# Binding Actinomycetes phosphopantetheine-binding protein with a minibinder

The target was a phosphopantetheine-binding protein from Actinomycetes.

Target sequence: MSDRITEESFVAAFSAALEEVTEEPLPPGFTLDSKFIDLDLDSMSRLEVITCLEDRLQQVIGDRMLGQSFTPRDLLDALNERSSGEKD

Starting binder sequence: SPILEEIAKEFPPELVERMRRAAEEGDAREFWKLADRVVEELKARGEDEKVARLLEKAFEIVLASGDPKMIELAVRILRVYADMGIKFSFNPYQ

Structure prediction before any mutation:
Amino acid sequence: MSDRITEESFVAAFSAALEEVTEEPLPPGFTLDSKFIDLDLDSMSRLEVITCLEDRLQQVIGDRMLGQSFTPRDLLDALNERSSGEKD
Amino acid sequence: SPILEEIAKEFPPELVERMRRAAEEGDAREFWKLADRVVEELKARGEDEKVARLLEKAFEIVLASGDPKMIELAVRILRVYADMGIKFSFNPYQ
């Protein structure tokens, strides 16, 4: 069981979270390097997606981490850096 | 609502009327969606006091809805704005 989140598992979880909240699939052309603001979601819907993503990943995404993350890759990298730093 | 009357002077009347209807109907989610658009523009203009007042109105409607999930989401959003320097009449960390 690995603590590192792969790109594939993150994309799957994010895609599923977005579909659960919006009932639509990940928009065509949206990638890990696309900006969250390009999803055309209101602020509450964005947080709903993040909350669902937390549940699917079994991770806590704090407000500071979220405020510093502009793309899904920023978030993935932040989560993986946190896990790495905790392994003395 | 005093903040909506002020916004009506600067924003399209159709948008403000939709906001009034959402407030009257207690439709917190619709009100918040519309408020997001107005807040973004007010922020770009540097009108931080109006940002605070509009978000406070939106939060008031969310509280009246009694939806604990929506309240939790709204609180997180208010904390983001407070961290950016927006001054609310209450402390969103309480």

All structures and binding effects described here were computed rather than measured, and experiments might show otherwise.

## Trial 1: V62I, L73V and A74N

Of these three binder residues, L73 lay against target M44, L47 and E48, while V62 and A74 only grazed M44. The variant showed poorer predicted binding than the starting design and could not be placed reliably on the target. A shorter side chain at 73 or a polar one at 74 may have disturbed the packing around M44.

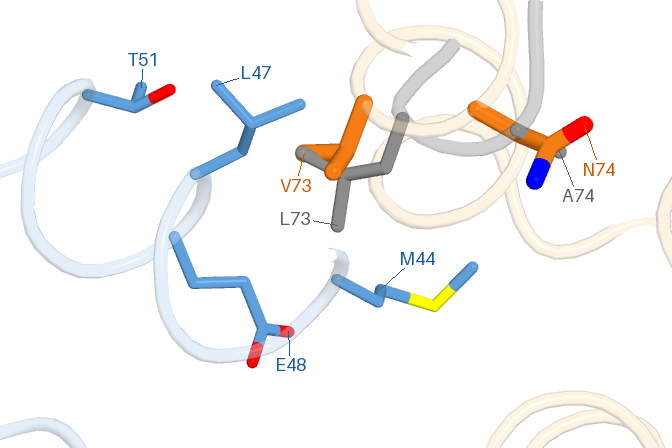
Binder L73V and A74N near target M44, L47, E48 and T51, with old side chains in gray, new ones in orange and target residues in blue. In every panel, a dashed line is a polar contact in that particular model; the text counts only contacts that most of the models share.

## Trial 2: W32F, K33N and D36Q

In the binder's third helix, W32 and D36 both formed hydrogen bonds to target S43. W32 also touched target M44, and K33 touched D42. Relative to the starting design, the changes made the predicted interaction much weaker, leaving no dependable bound structure. Phenylalanine lacks tryptophan's ring NH, and glutamine differs from aspartate in reach and charge, so the bonding to S43 probably suffered.

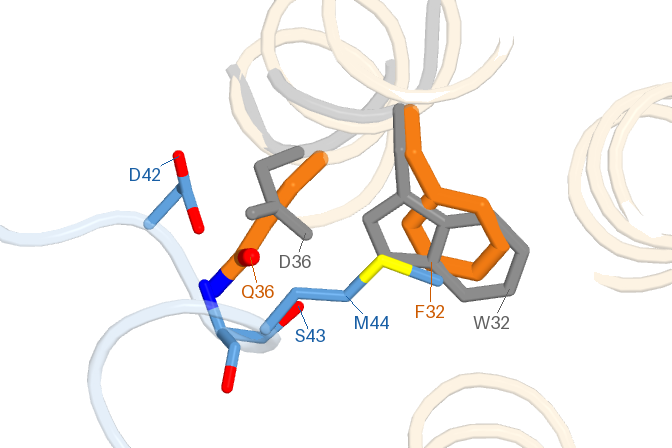
Binder D36Q and W32F, overlaid on the earlier design's pose, beside target D42, S43 and M44.

## Trial 3: V62L, K69S and A74I

These binder residues made only marginal contact, V62 and A74 with target M44 and K69 with target T51. The model suggested that the changes greatly hindered recognition of the target, and it found no convincing binding mode. So little direct contact could hardly explain the loss, although bulkier residues at 62 and 74 may have strained the binder's own packing.

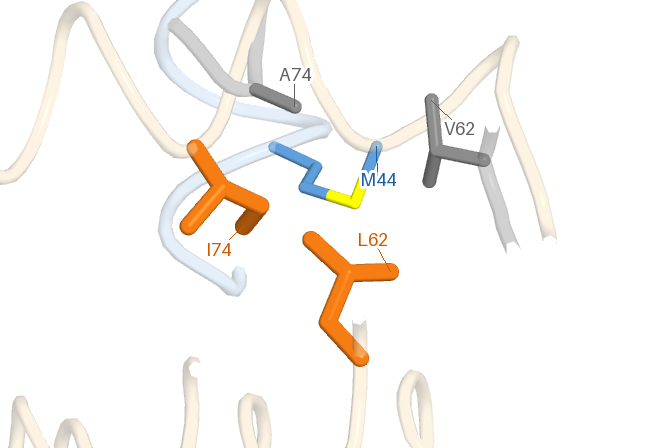
Binder A74I and V62L near target M44.

## Trial 4: D36G

Binder D36 formed hydrogen bonds to both the backbone and the side chain of target S43, but it also sat near the like charge of target D42. The D36G variant showed far poorer predicted binding, with an uncertain position on the target. The bonds to S43 apparently mattered more than any relief from repulsion. Glycine may also have loosened the helix.

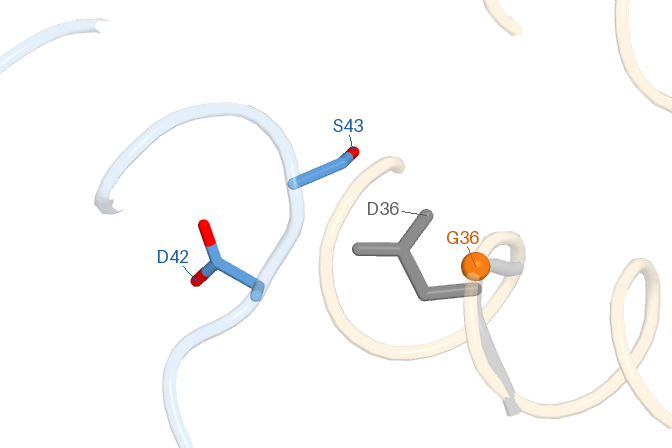
Binder D36G, overlaid on the earlier design's pose, beside target D42 and S43.

## Trial 5: A74E, R76Q and I77A

In the binder's fifth helix, R76 rested on target L47, paired with D63 and hydrogen-bonded to the I61 backbone. Binder I77 covered target S43, M44 and L47, and A74 brushed M44. Compared with the starting design, the modelled interaction became much weaker, and no reliable complex emerged. Lost charge pairing, reduced nonpolar contact and a carboxylate beside M44 were all plausible causes.

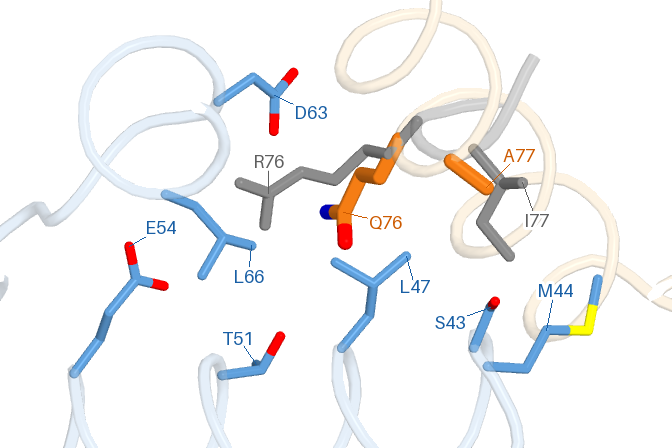
Binder R76Q and I77A with target residues including S43, M44, L47 and D63.

## Trial 6: I77P

Binder I77, seated against target S43, M44 and L47, was this time changed alone. The model suggested that proline severely hindered recognition, and it gave no trustworthy bound arrangement. Like alanine in the previous trial, proline probably failed to fill the isoleucine's space. It also lacks the backbone NH needed for regular hydrogen bonding within a helix.

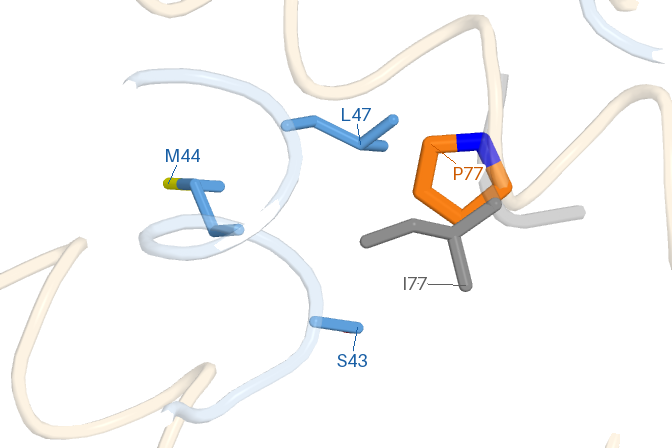
Binder I77P beside target S43, M44 and L47.

## Trial 7: K57H and L73K

Binder K57, in the fourth helix, had no consistent target contact, whereas L73 touched target M44, L47 and E48. The variant showed better predicted binding and became the best design so far, with both changes carried forward.

K73 still lay against L47 and E48 and now formed a salt bridge with the latter. Elsewhere in the binder, V80 gained contact with target D63, R29 lost its bridge to E48, and K33 drew back from target D42. Lysine seemed well suited to this boundary between nonpolar and acidic surface, since it offers a hydrocarbon stem and a positive tip. Its effect was not separated from that of K57H.

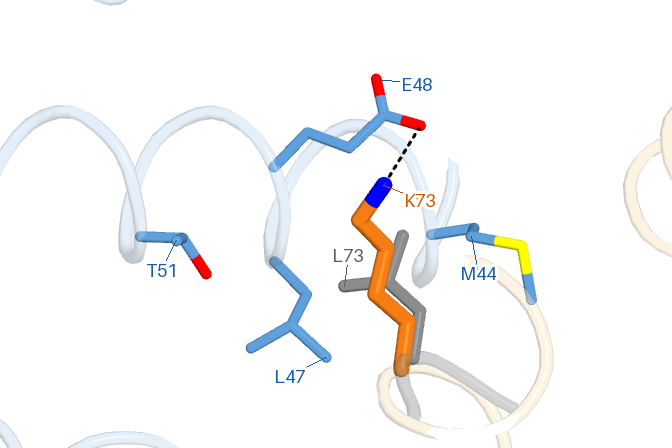
Binder L73K beside target M44, L47, E48 and T51.

## Trial 8: R29L and K33I

Binder R29 formed a salt bridge with target D42, lay along M44 and hydrogen-bonded to S45. Binder K33 only skimmed D42. Relative to the best design so far, the changes made the predicted interaction far weaker, and the binding mode became uncertain. Two purely nonpolar side chains presumably left D42 and S45 without suitable partners.

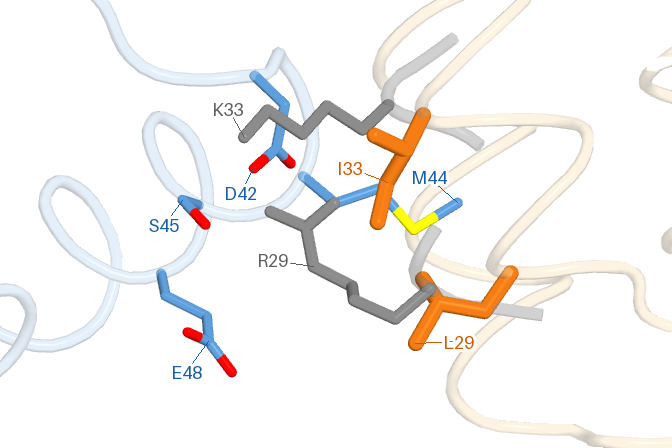
Binder R29L and K33I near target D42, M44, S45 and E48.

## Trial 9: R29H, K33Y and R76Y

Binder R29 engaged target D42, M44 and S45, with K33 at the fringe of D42. Binder R76 now bridged to both E54 and D63 of the target, besides contacting L47 and the I61 backbone. The model suggested that the aromatic replacements strongly hindered recognition, and no bound structure could be trusted. Removing three positive charges opposite an acidic surface was a likely cause.

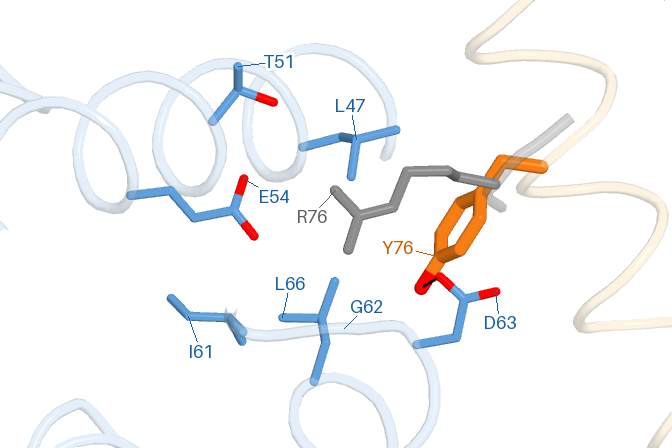
Binder R76Y with target residues including L47, E54, I61 and D63.

## Trial 10: W32Y, K73L and R79M

Binder W32 contacted target S43 and M44, K73 touched target L47 and paired with E48, and R79 leaned on target D63. The variant showed much poorer predicted binding and no well-defined placement. Leucine could not keep the E48 salt bridge, but the starting design had accommodated it, so the changes at 32 and 79 may well have contributed.

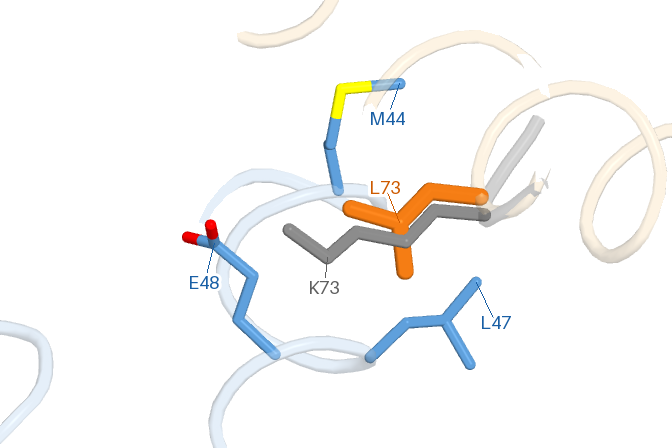
Binder K73L beside target M44, L47 and E48.

## Trial 11: R29L, W32Y and K33R

Together, binder R29 and W32 covered the target's stretch from D42 to S45, while K33 scarcely reached D42. Against the best design so far, the computed interaction was far weaker, and its geometry was unresolved. An arginine one helical turn away apparently could not make up for losing R29 and W32 together. Tyrosine may also have put its hydrogen-bond donor in a poor position for S43.

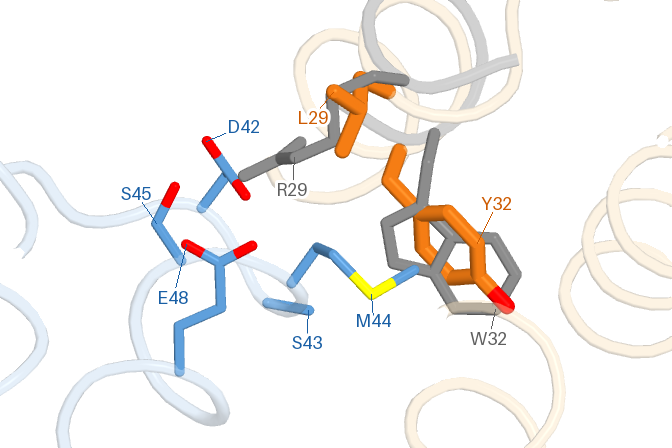
Binder R29L and W32Y near target D42, S43, M44, S45 and E48.

## Trial 12: E40V

Binder E40, in the third helix, made no lasting contact with the target. The model suggested that E40V enhanced recognition, and the change joined the best design so far.

The valine settled against target I37 and Q68, although binder R76 lost its links to target E54 and the I61 backbone. A small nonpolar group probably suited I37 better than a carboxylate did. Removing a negative charge may also have helped against this acidic target.

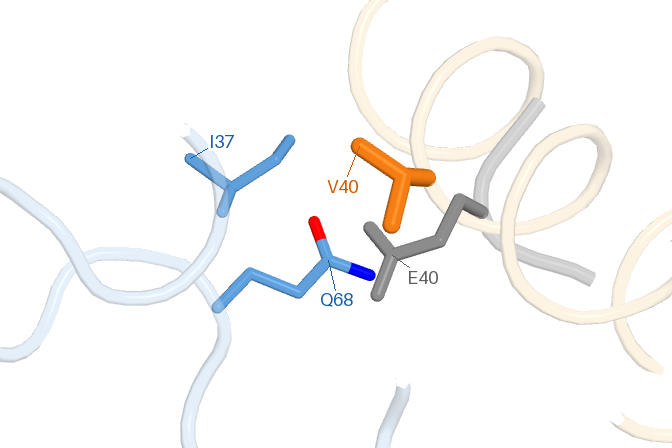
Binder E40V beside target I37 and Q68.

## Trial 13: K33W, K73R and V80D

Binder K33 grazed target D42, K73 touched target M44 and L47 while pairing with E48, and V80 rested on target D63 and L66. The variant showed far poorer predicted binding.

W33 made contact with D42, and R73 kept its packing but not the salt bridge. D80 brought a negative charge close to D63, and binder V40 lost touch with target I37 and Q68. Repulsion and lost contacts probably outweighed anything the tryptophan added.

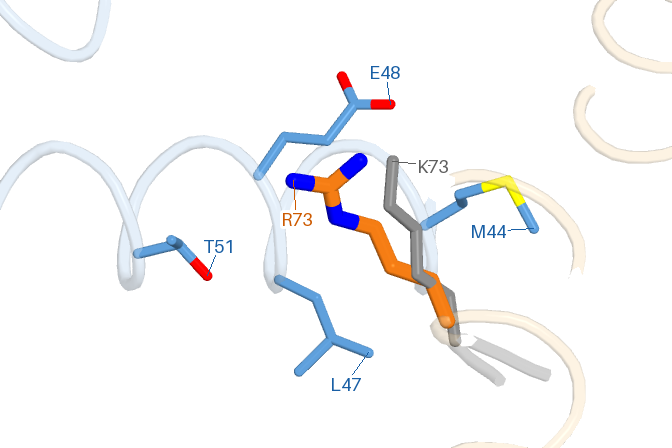
Binder K73R beside target M44, L47, E48 and T51.

## Trial 14: D36E and R76D

Binder D36 touched target D42 and hydrogen-bonded to S43, while R76 lay on target L47 and paired with D63. Relative to the best design so far, the changes made the predicted interaction much weaker, with no credible bound structure. The charge reversal at 76 probably repelled D63, and glutamate at 36 may have been too long to keep the bonds to S43.

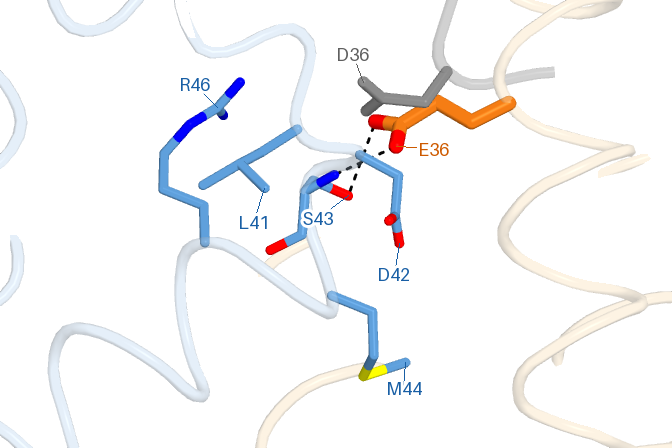
Binder D36E near target L41, D42, S43, M44 and R46.

## Trial 15: V40L, R76Y and Y81R

Binder V40 touched target I37 and Q68, R76 engaged target L47 and D63, and Y81 hydrogen-bonded to Q68. The model suggested that the changes greatly hindered recognition.

The binder shifted on the target. Y76 touched L47 and offered D63 a hydrogen bond in place of the salt bridge, L40 found no steady partner, and R81 approached the like charge of target R46. Binder I77 gained contact with L47, which apparently did not offset the poorer charge matching and the packing lost at 40.

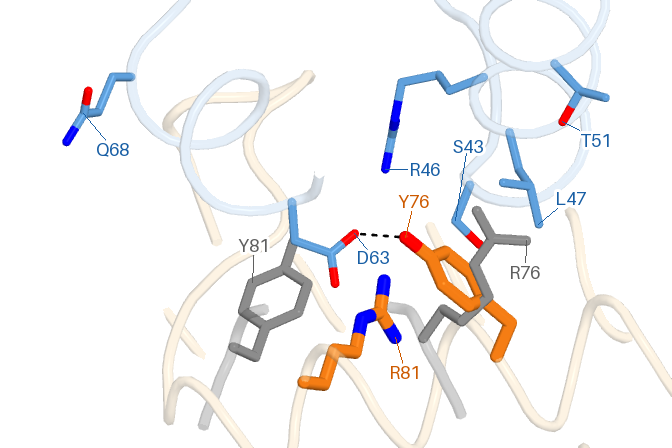
Binder R76Y and Y81R with target residues including R46, L47, D63 and Q68.

## Trial 16: L4I

Binder L4, in the first helix, had no regular contact with the target. The L4I variant showed essentially unchanged predicted binding and was not kept. Isoleucine likewise stayed off the target, as might be expected of a conservative change away from the interface. Binder V40 lost its contact with target I37, suggesting that this contact was not critical.

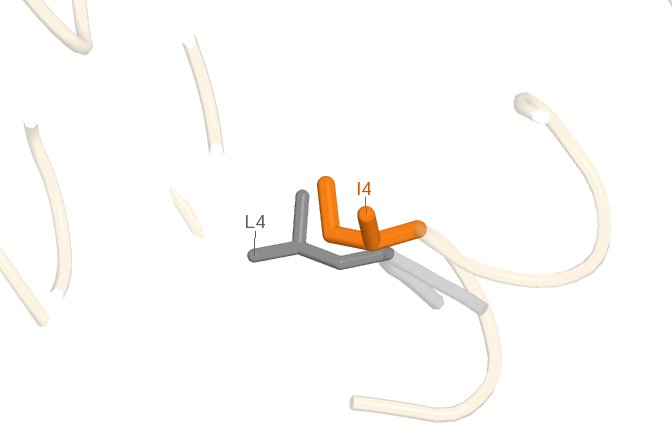
Binder L4I, with no target residue near enough to be drawn.

## Trial 17: E5D, Y81K and D83E

Binder Y81 hydrogen-bonded to target Q68, whereas E5 and D83 had no steady target partners. Relative to the best design so far, the changes made the predicted interaction stronger, and all three were kept.

E83 reached target D63 and R64, forming a salt bridge with R64, while D5 and K81 made no consistent contact. Binder R76 regained its links to target E54 and the I61 backbone, and R79 paired with D63. Binder V40 lost contact with Q68, as did K73 with target M44. Glutamate's extra reach may have helped extend the network of charge pairs, though no single change could be credited.

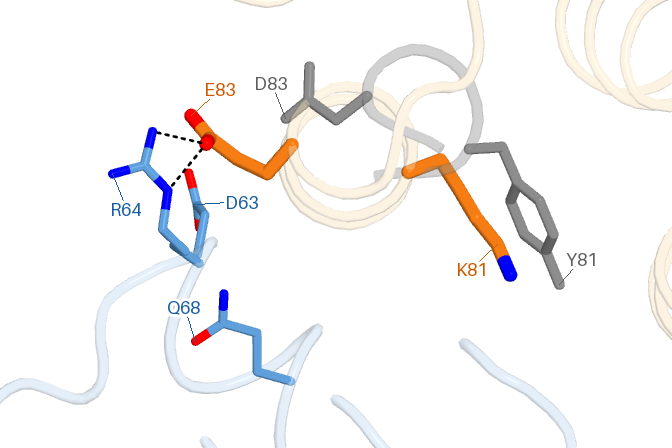
Binder D83E and Y81K near target D63, R64 and Q68.

## The final design

The best design overall came from trial 17 and carried E5D, E40V, K57H, L73K, Y81K and D83E. It was predicted to bind far better than the starting design, and its interface was modelled with confidence.

Final binder sequence: SPILDEIAKEFPPELVERMRRAAEEGDAREFWKLADRVVVELKARGEDEKVARLLEHAFEIVLASGDPKMIEKAVRILRVKAEMGIKFSFNPYQ

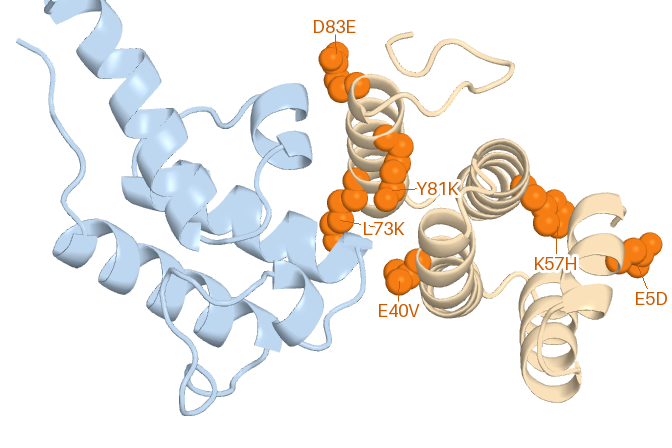
The whole final complex, with the target in pale blue, the binder in pale orange and side chains that differ from the start as orange spheres.

## What this target wants from a binder

The predictions favored an interface carried by two binder helices. On the third helix, they favored well-placed polar groups: R29 for target D42 and S45, the ring NH of W32 for target S43, and the short carboxylate of D36 for target S43 and R46. Target M44 and L47 called for nonpolar cover, supplied by R29's stem and W32's ring together with M70 and I77 on the fifth helix.

Along the fifth helix, the predictions favored long side chains of complementary charge, most of which also packed against the surface. Binder K73 paired with target E48, R76 with target E54 and D63, R79 with target D63, and E83 with target R64. Binder V80 and M84 added nonpolar contact around target L66 to Q68. Valine was preferred to glutamate at binder position 40, although its direct contacts did not persist.

The predictions disfavored glycine at binder position 36 and proline at 77, each tested alone. With less certainty, since the changes came in groups, they also argued against replacing R29, W32 or R76, enlarging A74, and setting like charges together, as with an acid at 80 near target D63 or an arginine at 81 near target R46.